# Nanobody substitutions against a VapC family toxin

The target was a type II toxin-antitoxin system VapC family toxin from Actinomycetes.

Target sequence: MLVDTHILLWIAEDDPRLGERARELIGSRHPVYYSSMSVLELVIKKMRGRLRVANDICSHLDGEGLRQLPLVGEHSESIAEFPELIGHDPFDTVLLAQAKVKRLEFLTADRRLLALDYDWILDATK

Starting nanobody, numbered sequentially rather than by an antibody scheme: QVQLVESGGGLVQPGRSLRLSCAASGYINDAFRRAWYRQAPGKQRELVASITGSGSTNYADSVKGRFTISRDNGKNTVYLQMNSLKPEDTAVYYCNVNLGLYWGQGTQVTVSS

Computed backbone of the complex, before any changes:
Amino acid sequence: MLVDTHILLWIAEDDPRLGERARELIGSRHPVYYSSMSVLELVIKKMRGRLRVANDICSHLDGEGLRQLPLVGEHSESIAEFPELIGHDPFDTVLLAQAKVKRLEFLTADRRLLALDYDWILDATK
Amino acid sequence: QVQLVESGGGLVQPGRSLRLSCAASGYINDAFRRAWYRQAPGKQRELVASITGSGSTNYADSVKGRFTISRDNGKNTVYLQMNSLKPEDTAVYYCNVNLGLYWGQGTQVTVSS
């Protein structure tokens, strides 16, 4: 299962928006992936002063028991399979494409991605 | 619905030992870090000990050499062996998995003569 960047923050902050079913899914799946693109997004937010994340994000996530999913060129090319997402956040679009190429469940709270109505796109608020 | 349940807390004299247990009511991914936190009245919650999926441990300086964290994945259980207890160890002890993913309700430890 691949988790969205915001879900990493929700886990870290014990955010009540993370639903009970989503917590059970994260707890029972193996492996649970985070994308290298999520690391980039978190670093950008930290540089802008929006987050209190430590300098060793990858070591922290790996130590918690998550597994990194590296971005490769095929994942980037695969965003073309979602032409309806033109103009959507490129981080979220690439994560969705990674999940599709790797045949992973994708856990997100993004309403536009959930509206695509794929059975492998799971609602993090439930 | 998976729940964490702590047990083994109580009132003990200084210098004595306690063993805390935290049992999960269902399967939790064995790759996830387990941890014990504690919170004394009027203080912020602090990390006491953690153990990774690979068995690597970390301890707060105040408990090093006295406390030992261990886990039994076959029983979905994590333990905290607390030796040479001091009044300063008085707190509610919380079991944790993967930061905000799961928290127990806590067990009281009171060290008093």
């Amino acid at each position: 299962m691949l988790v969205d960047t915001h879900i990493l923050l929700w886990i870290a902050e014990d955010d009540p928006r993370l639903g009970e079913r989503a917590r059970e899914l994260i707890g029972s799946r193996h492996p649970v992936y985070y994308s290298s693109m999520s690391v980039l997004e978190l670093v950008i937010k930290k540089m802008r002063g929006r987050l209190r994340v430590a300098n060793d994000i990858c070591s922290h996530l790996d130590g918690e028991g998550l597994r990194q999913l590296p971005l490769v060129g095929e994942h980037s090319e695969s965003i073309a399979e979602f032409p309806e997402l033109i103009g959507h956040d490129p981080f979220d679009t690439v994560l969705l494409a990674q999940a599709k190429v790797k045949r992973l469940e994708f856990l997100t709270a993004d309403r536009r991605l959930l509206a695509l109505d794929y059975d492998w796109i799971l609602d993090a608020t439930k | 619905q998976v729940q964490l349940v702590e047990s083994g807390g109580g009132l003990v004299q200084p210098g004595r030992s306690l063993r805390l247990s935290c049992a999960a009511s269902g399967y939790i991914n064995d790759a996830f870090r387990r941890a014990w936190y504690r919170q004394a009245p009027g203080k912020q919650r602090e990390l006491v000990a953690s153990i990774t999926g690979s068995g690597s441990t970390n301890y707060a300086d105040s408990v090093k050499g006295r406390f030992t964290i261990s886990r039994d994945n076959g029983k979905n259980t994590v333990y905290l062996q607390m030796n040479s207890l001091k009044p300063e160890d008085t707190a509610v002890y919380y079991c944790n998995v993967n930061l905000g993913l799961y928290w127990g309700q806590g067990t009281q430890v009171t060290v008093s003569s």

Nothing was measured at the bench: every structure and every effect on binding was a computed prediction.

## Trial 1: Y27W + I28F + F32V + T52S

This variant was compared with the parent (the best design so far, here the starting nanobody), and its predicted binding was far worse. In the parent's CDR1, F32 had rested against target I26, G27, V32 and G65, and Y27 against target S28. Binder I28 and T52, the latter in CDR2, had only grazed the target. The variant could not be placed reliably. Valine may have been too small to replace the ring at position 32, but no substitution could be blamed individually.

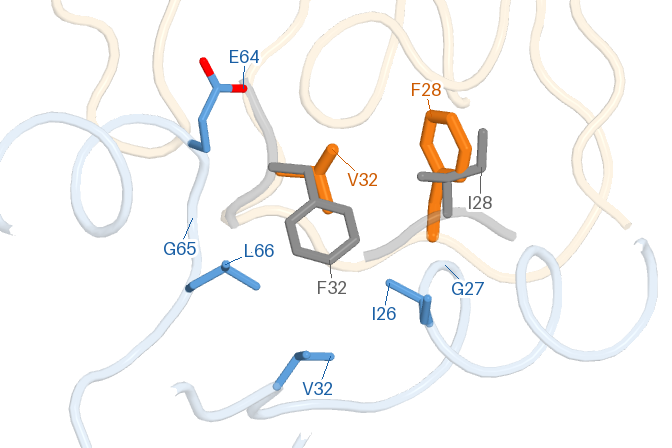
F32V + I28F overlaid on the parent's pose, with old side chains in gray, new ones in orange and target residues, including I26, G27, V32 and G65, in blue. Dashes in these pictures mark polar contacts in a single prediction; some don't hold up in repeat predictions, and the text doesn't count them.

## Trial 2: Y27D + N29A + G100N + Y102R

This combination was a large predicted loss for binding. Binder N29 in CDR1 had hydrogen-bonded to target G27, R29 and H30. In CDR3, the G100 backbone had bonded to target I11 and R23, while Y102 made only glancing contact. No dependable pose emerged. Alanine cannot form side-chain hydrogen bonds, which offered one possible cause among the four changes.

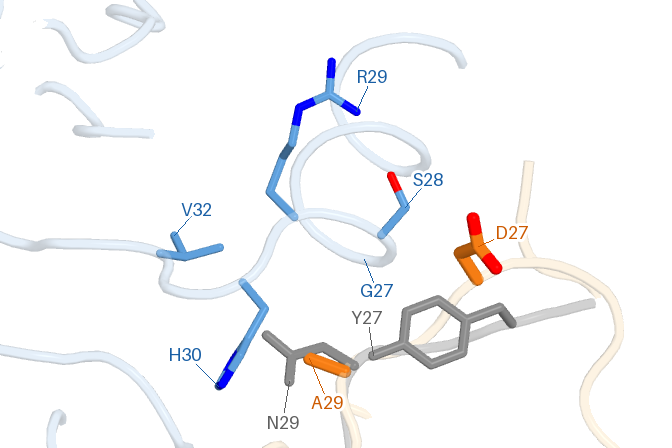
N29A + Y27D on the parent's pose, beside target G27, S28, R29 and H30.

## Trial 3: I28S

With I28S, modelled affinity for the target worsened sharply. This CDR1 isoleucine had merely brushed target G27, yet the serine variant had no convincing placement. The contacts did not explain the result; the isoleucine may instead have supported the shape of its own loop.

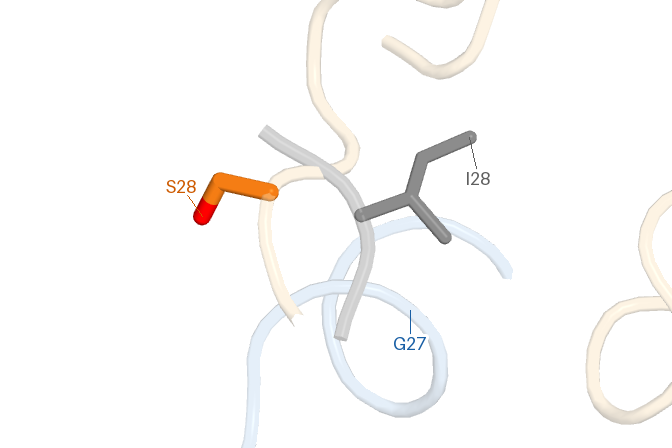
I28S on the parent's pose, beside target G27.

## Trial 4: N29E

Following N29E, the target was expected to be bound far worse than by the parent. Binder N29 had paired backbone to backbone with target G27 and hydrogen-bonded to target H30 and the R29 backbone. The variant's position was uncertain. Glutamate is longer, negatively charged and lacks the amide's hydrogen-bond donor, so it probably fitted this network poorly.

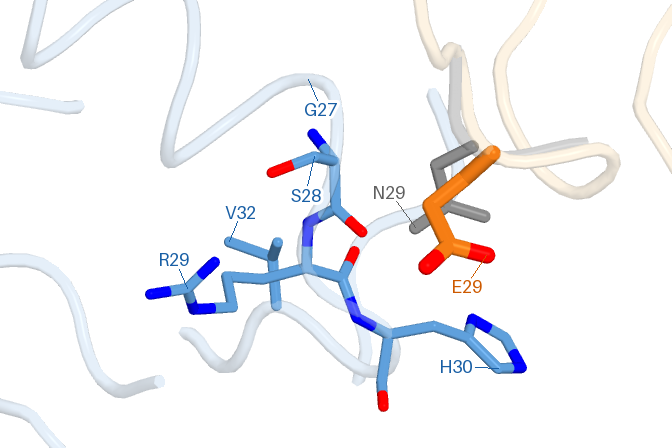
N29E on the parent's pose, near target G27, R29 and H30.

## Trial 5: G100D

G100D greatly reduced predicted target engagement relative to the parent. The backbone of binder G100 had tied CDR3 to target I11 and R23, and no trustworthy complex was obtained with aspartate. A negative charge close to target E13 and D14 may have been repelled.

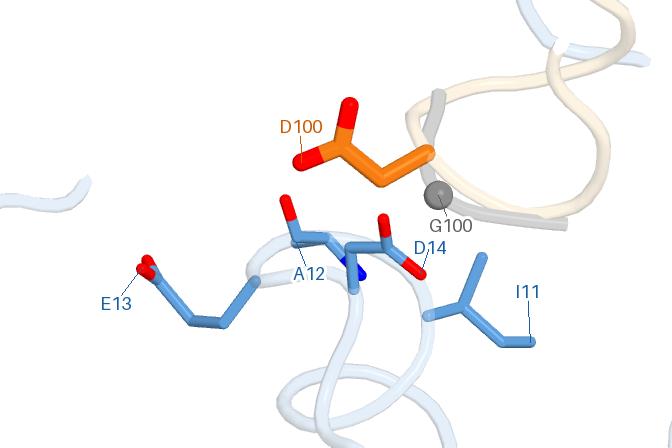
G100D on the parent's pose, alongside target I11, A12, E13 and D14.

## Trial 6: A31V

The verdict on A31V was much poorer predicted binding. A31 in CDR1 had lain just within reach of target H30, E64 and G65, whereas the variant had no clear pose. Those light contacts explained little, although a nonpolar side chain that branches next to the backbone may have been awkward here.

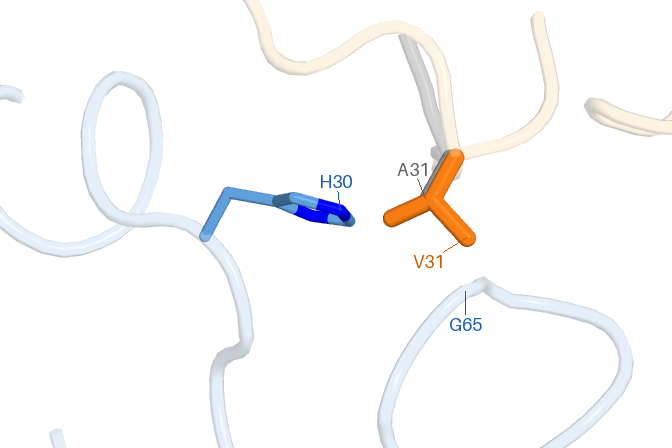
A31V on the parent's pose, near target H30 and G65.

## Trial 7: Y27A + I28S

Set against the parent, Y27A + I28S was predicted to bind far worse. Alanine removed the CDR1 ring that had leaned on target S28, and the new contacts could not be established. Because I28S alone had already caused a large loss, the trial said little about binder position 27.

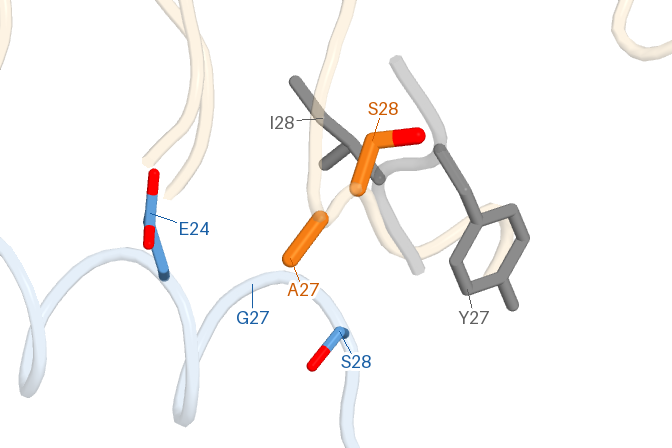
Y27A + I28S on the parent's pose, with target E24, G27 and S28.

## Trial 8: F32P + G100S

F32P + G100S was a heavy loss for computed binding. Proline took away the aromatic ring that had covered target I26 and V32, and it may also have distorted CDR1. Serine added a side chain where CDR3 had bonded to target I11 and R23. The variant lacked a credible pose, and the two effects could not be separated.

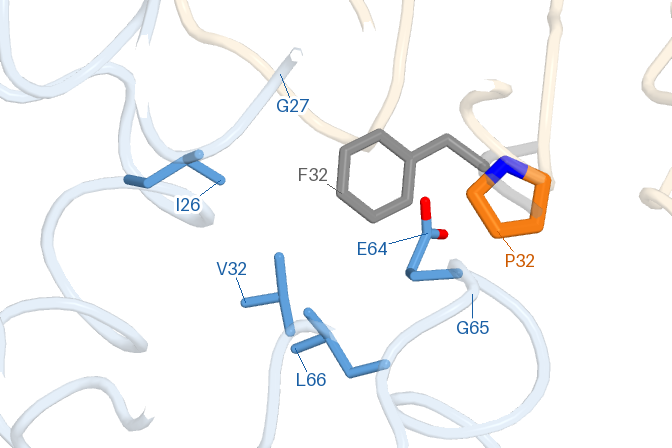
F32P on the parent's pose, facing target I26, G27, V32 and G65.

## Trial 9: Y27L + I28T + R33H + L99H

With these four substitutions, predicted affinity fell steeply. R33 in CDR1 had formed a salt bridge and a backbone hydrogen bond with target E64, and had also bonded to the target G63 backbone. L99 in CDR3 had nestled against target A12 and E64. No reliable placement remained. Histidine, shorter than arginine and mostly neutral, was unlikely to keep the salt bridge, but the sensitive binder I28 had changed too.

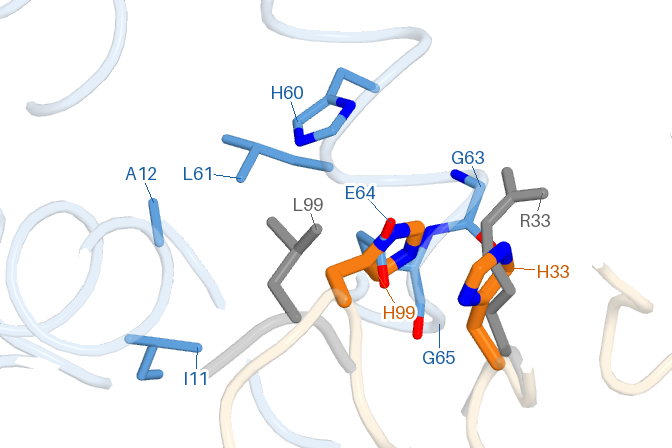
L99H + R33H on the parent's pose, near target A12, G63 and E64.

## Trial 10: I28G + L99V

After I28G + L99V, the target was predicted to be held far more weakly than by the parent. The binding geometry was unresolved. Valine may have fallen short of target A12 and E64, which binder L99 had reached, though losing the isoleucine from CDR1 could have been enough by itself.

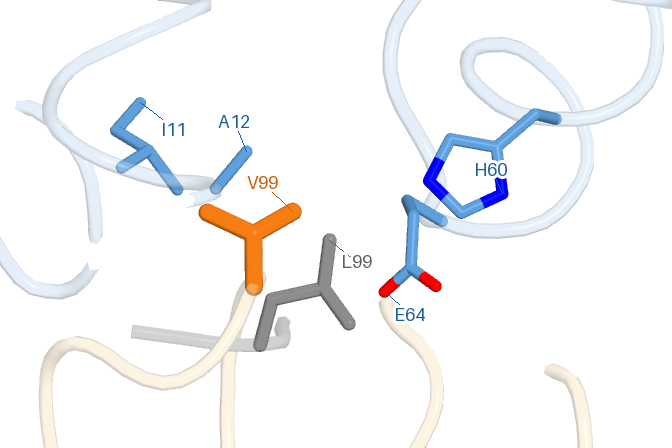
L99V on the parent's pose, with target I11, A12, H60 and E64.

## Trial 11: N29G + L101E

Modelled target engagement with N29G + L101E was far below the parent's. Glycine removed the CDR1 amide beside target H30. Glutamate put a charge where L101 in CDR3 had lain against target R23 and I26. Neither new residue could be located with confidence. Lost hydrogen bonds, lost nonpolar contact or both plausibly outweighed any attraction to the arginine.

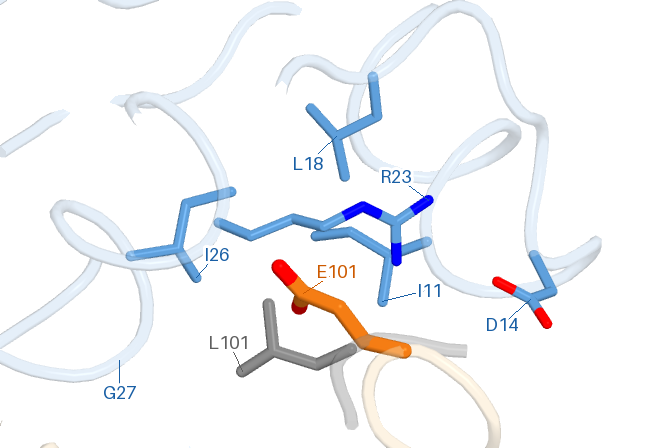
L101E on the parent's pose, among target I11, L18, R23 and I26.

## Trial 12: F32K + L99I

For F32K + L99I, the prediction came down to much poorer binding. Lysine brought a charge to the largely nonpolar patch at target I26 and V32, previously covered by binder F32. Isoleucine reshaped the side chain that had met target A12 and E64. The lysine seemed the likelier cause, but it was not tested alone and the variant gave no firm pose.

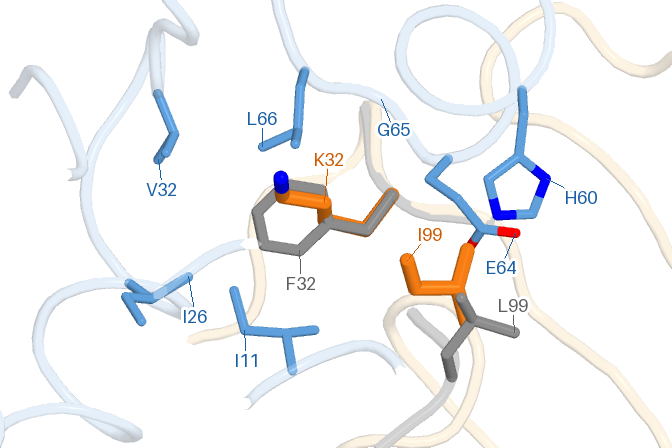
F32K + L99I on the parent's pose, near target I11, I26, V32 and E64.

## Trial 13: A31S

The A31S variant was compared with the parent, and its predicted binding was better. Where alanine had only skimmed target H30, E64 and G65, serine hydrogen-bonded to the G65 backbone. Its hydroxyl apparently gave CDR1 another attachment with little added bulk. A31S was carried forward.

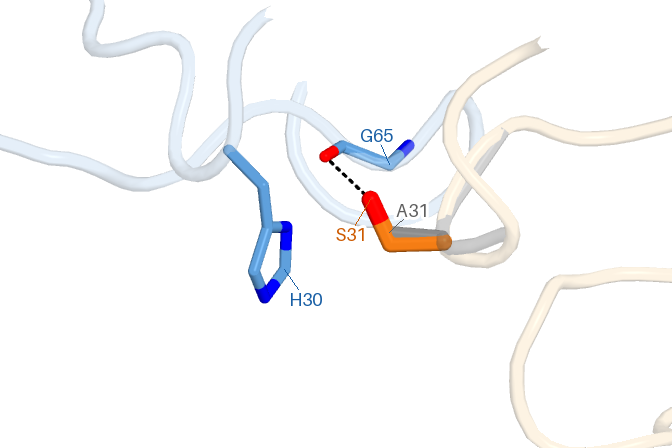
A31S beside target H30 and G65.

## Trial 14: N98L + G100N

N98L + G100N was a large predicted gain over the A31S parent. In CDR3, N98 had hardly reached the target, whereas leucine settled against target E64 and L66. Binder N100 kept glycine's backbone hydrogen bonds to target I11 and R23, added bonds to the target I11 and A12 backbones, and rested on target D14.

Both better nonpolar contact and the new bonds may have helped. Position 100 evidently had room for a side chain, consistent with charge having been the problem in G100D. G100N had also been part of trial 2, a reminder that a losing combination does not rule out each of its members. Both substitutions were kept.

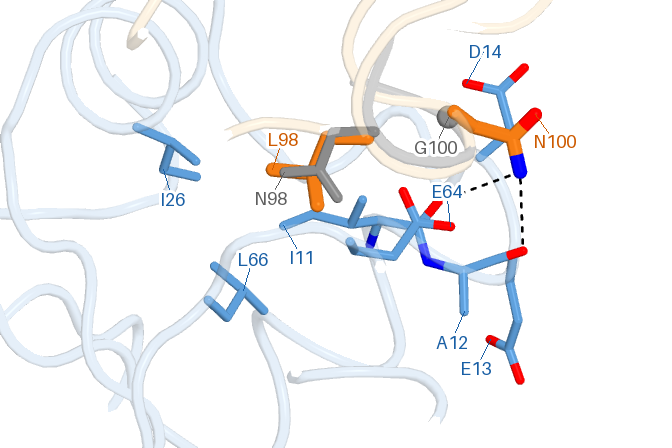
G100N + N98L with target I11, A12, D14, E64 and L66.

## Trial 15: Y27S + D30P + F32Y + Y102F

With this set, computed affinity improved on the trial 14 parent. In CDR1, Y32 preserved most of the phenylalanine's contacts, reached target L66 and hydrogen-bonded to the target I26 backbone. Binder P30 lay against target H30, where aspartate had made no lasting contact, while S27 largely gave up tyrosine's contact with target S28. In CDR3, F102 traded a hydrogen bond to the target R23 backbone for close contact with target R23 and G27.

Elsewhere, binder N29 gained contact with target R29 and binder L101 with target I11, while binder S31 lost a hydrogen bond it had made to target H30 in the parent. The closer fit presumably outweighed the losses, though no single substitution could be credited. All four were carried forward.

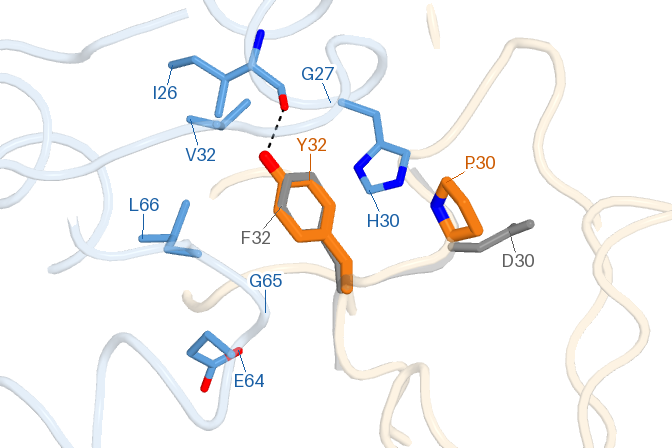
F32Y + D30P with target I26, G27, H30, G65 and L66.

## Trial 16: S31A + F102Y

Following the reversions S31A + F102Y, the target was expected to be bound about as well as by the parent. Binder S31 by now only brushed target H30, E64 and G65, as did alanine. Binder Y102 retained the ring contacts and regained its bond to the target R23 backbone, while binder L101 lost contact with target I11. The serine's earlier advantage may have faded once its neighbours changed. The parent was retained.

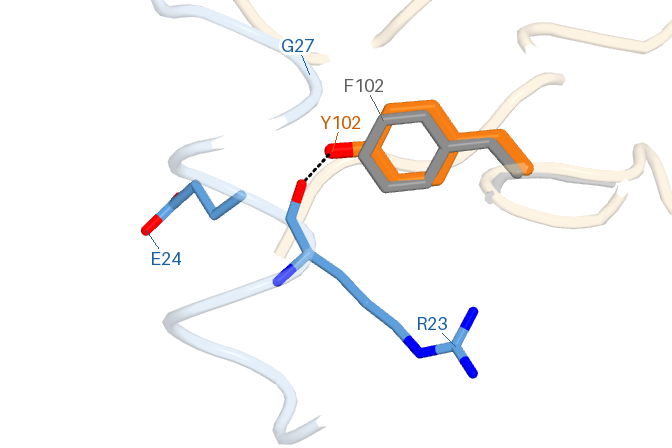
F102Y beside target R23, E24 and G27.

## Trial 17: S27Q + S31Q

S27Q + S31Q left predicted target engagement comparable to the parent's. Binder Q27, like serine, stayed at the fringe of target G27 and S28. Binder Q31 leaned on target H30, but binder N29 lost its hydrogen bond to that histidine and its close fit against target R29. These effects may have cancelled out, and neither substitution was kept.

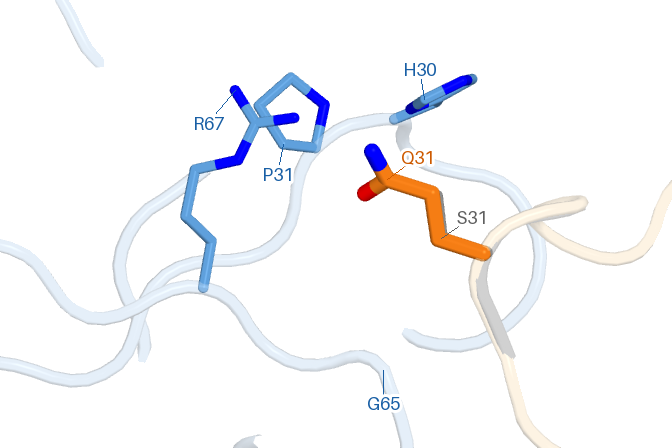
S31Q near target H30, P31, G65 and R67.

## Best design and what the predictions favored

The best design came from trial 15 and carried Y27S + D30P + A31S + F32Y + N98L + G100N + Y102F. It was predicted to bind far better than the starting nanobody, with a confidently modelled interface.

Final sequence: QVQLVESGGGLVQPGRSLRLSCAASGSINPSYRRAWYRQAPGKQRELVASITGSGSTNYADSVKGRFTISRDNGKNTVYLQMNSLKPEDTAVYYCNVLLNLFWGQGTQVTVSS

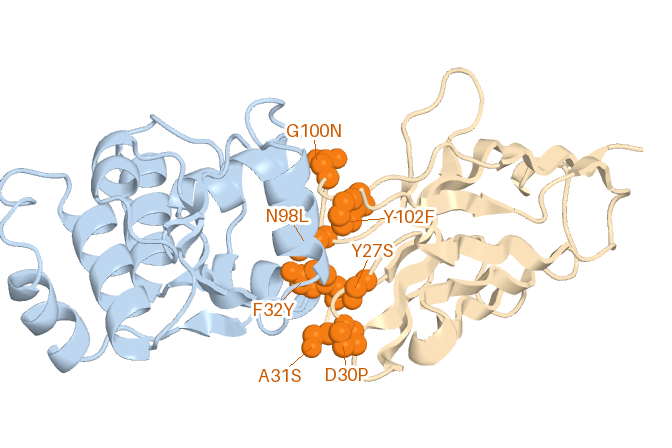
The final complex, with the target in pale blue, the binder in pale orange and side chains that differ from the start as orange spheres.

CDR1 and CDR3 carried the modelled interface, with a further hydrogen bond from framework Q1 to target E20. In CDR1, the predictions favored asparagine at 29 for hydrogen bonding around target H30, an aromatic ring at 32 against target I26 and G65, and arginine at 33 opposite target E64. They also favored keeping binder I28 despite its slight contact. Proline was accommodated at 30, and positions 27 and 31 accepted several residues in the final background.

In CDR3, they favored leucines at 98, 99 and 101 over the surface formed by target I11, A12, I26 and L66. A neutral amide at 100 suited the target backbone at I11 and A12, and either phenylalanine or tyrosine at 102 suited target R23 and G27. These CDR3 preferences, like those at 30, 32 and 33, rested mainly on contacts and combined substitutions.

The clearest things to avoid, each a large predicted loss on its own, were an acidic residue at binder position 29 or 100, serine at 28 and valine at 31.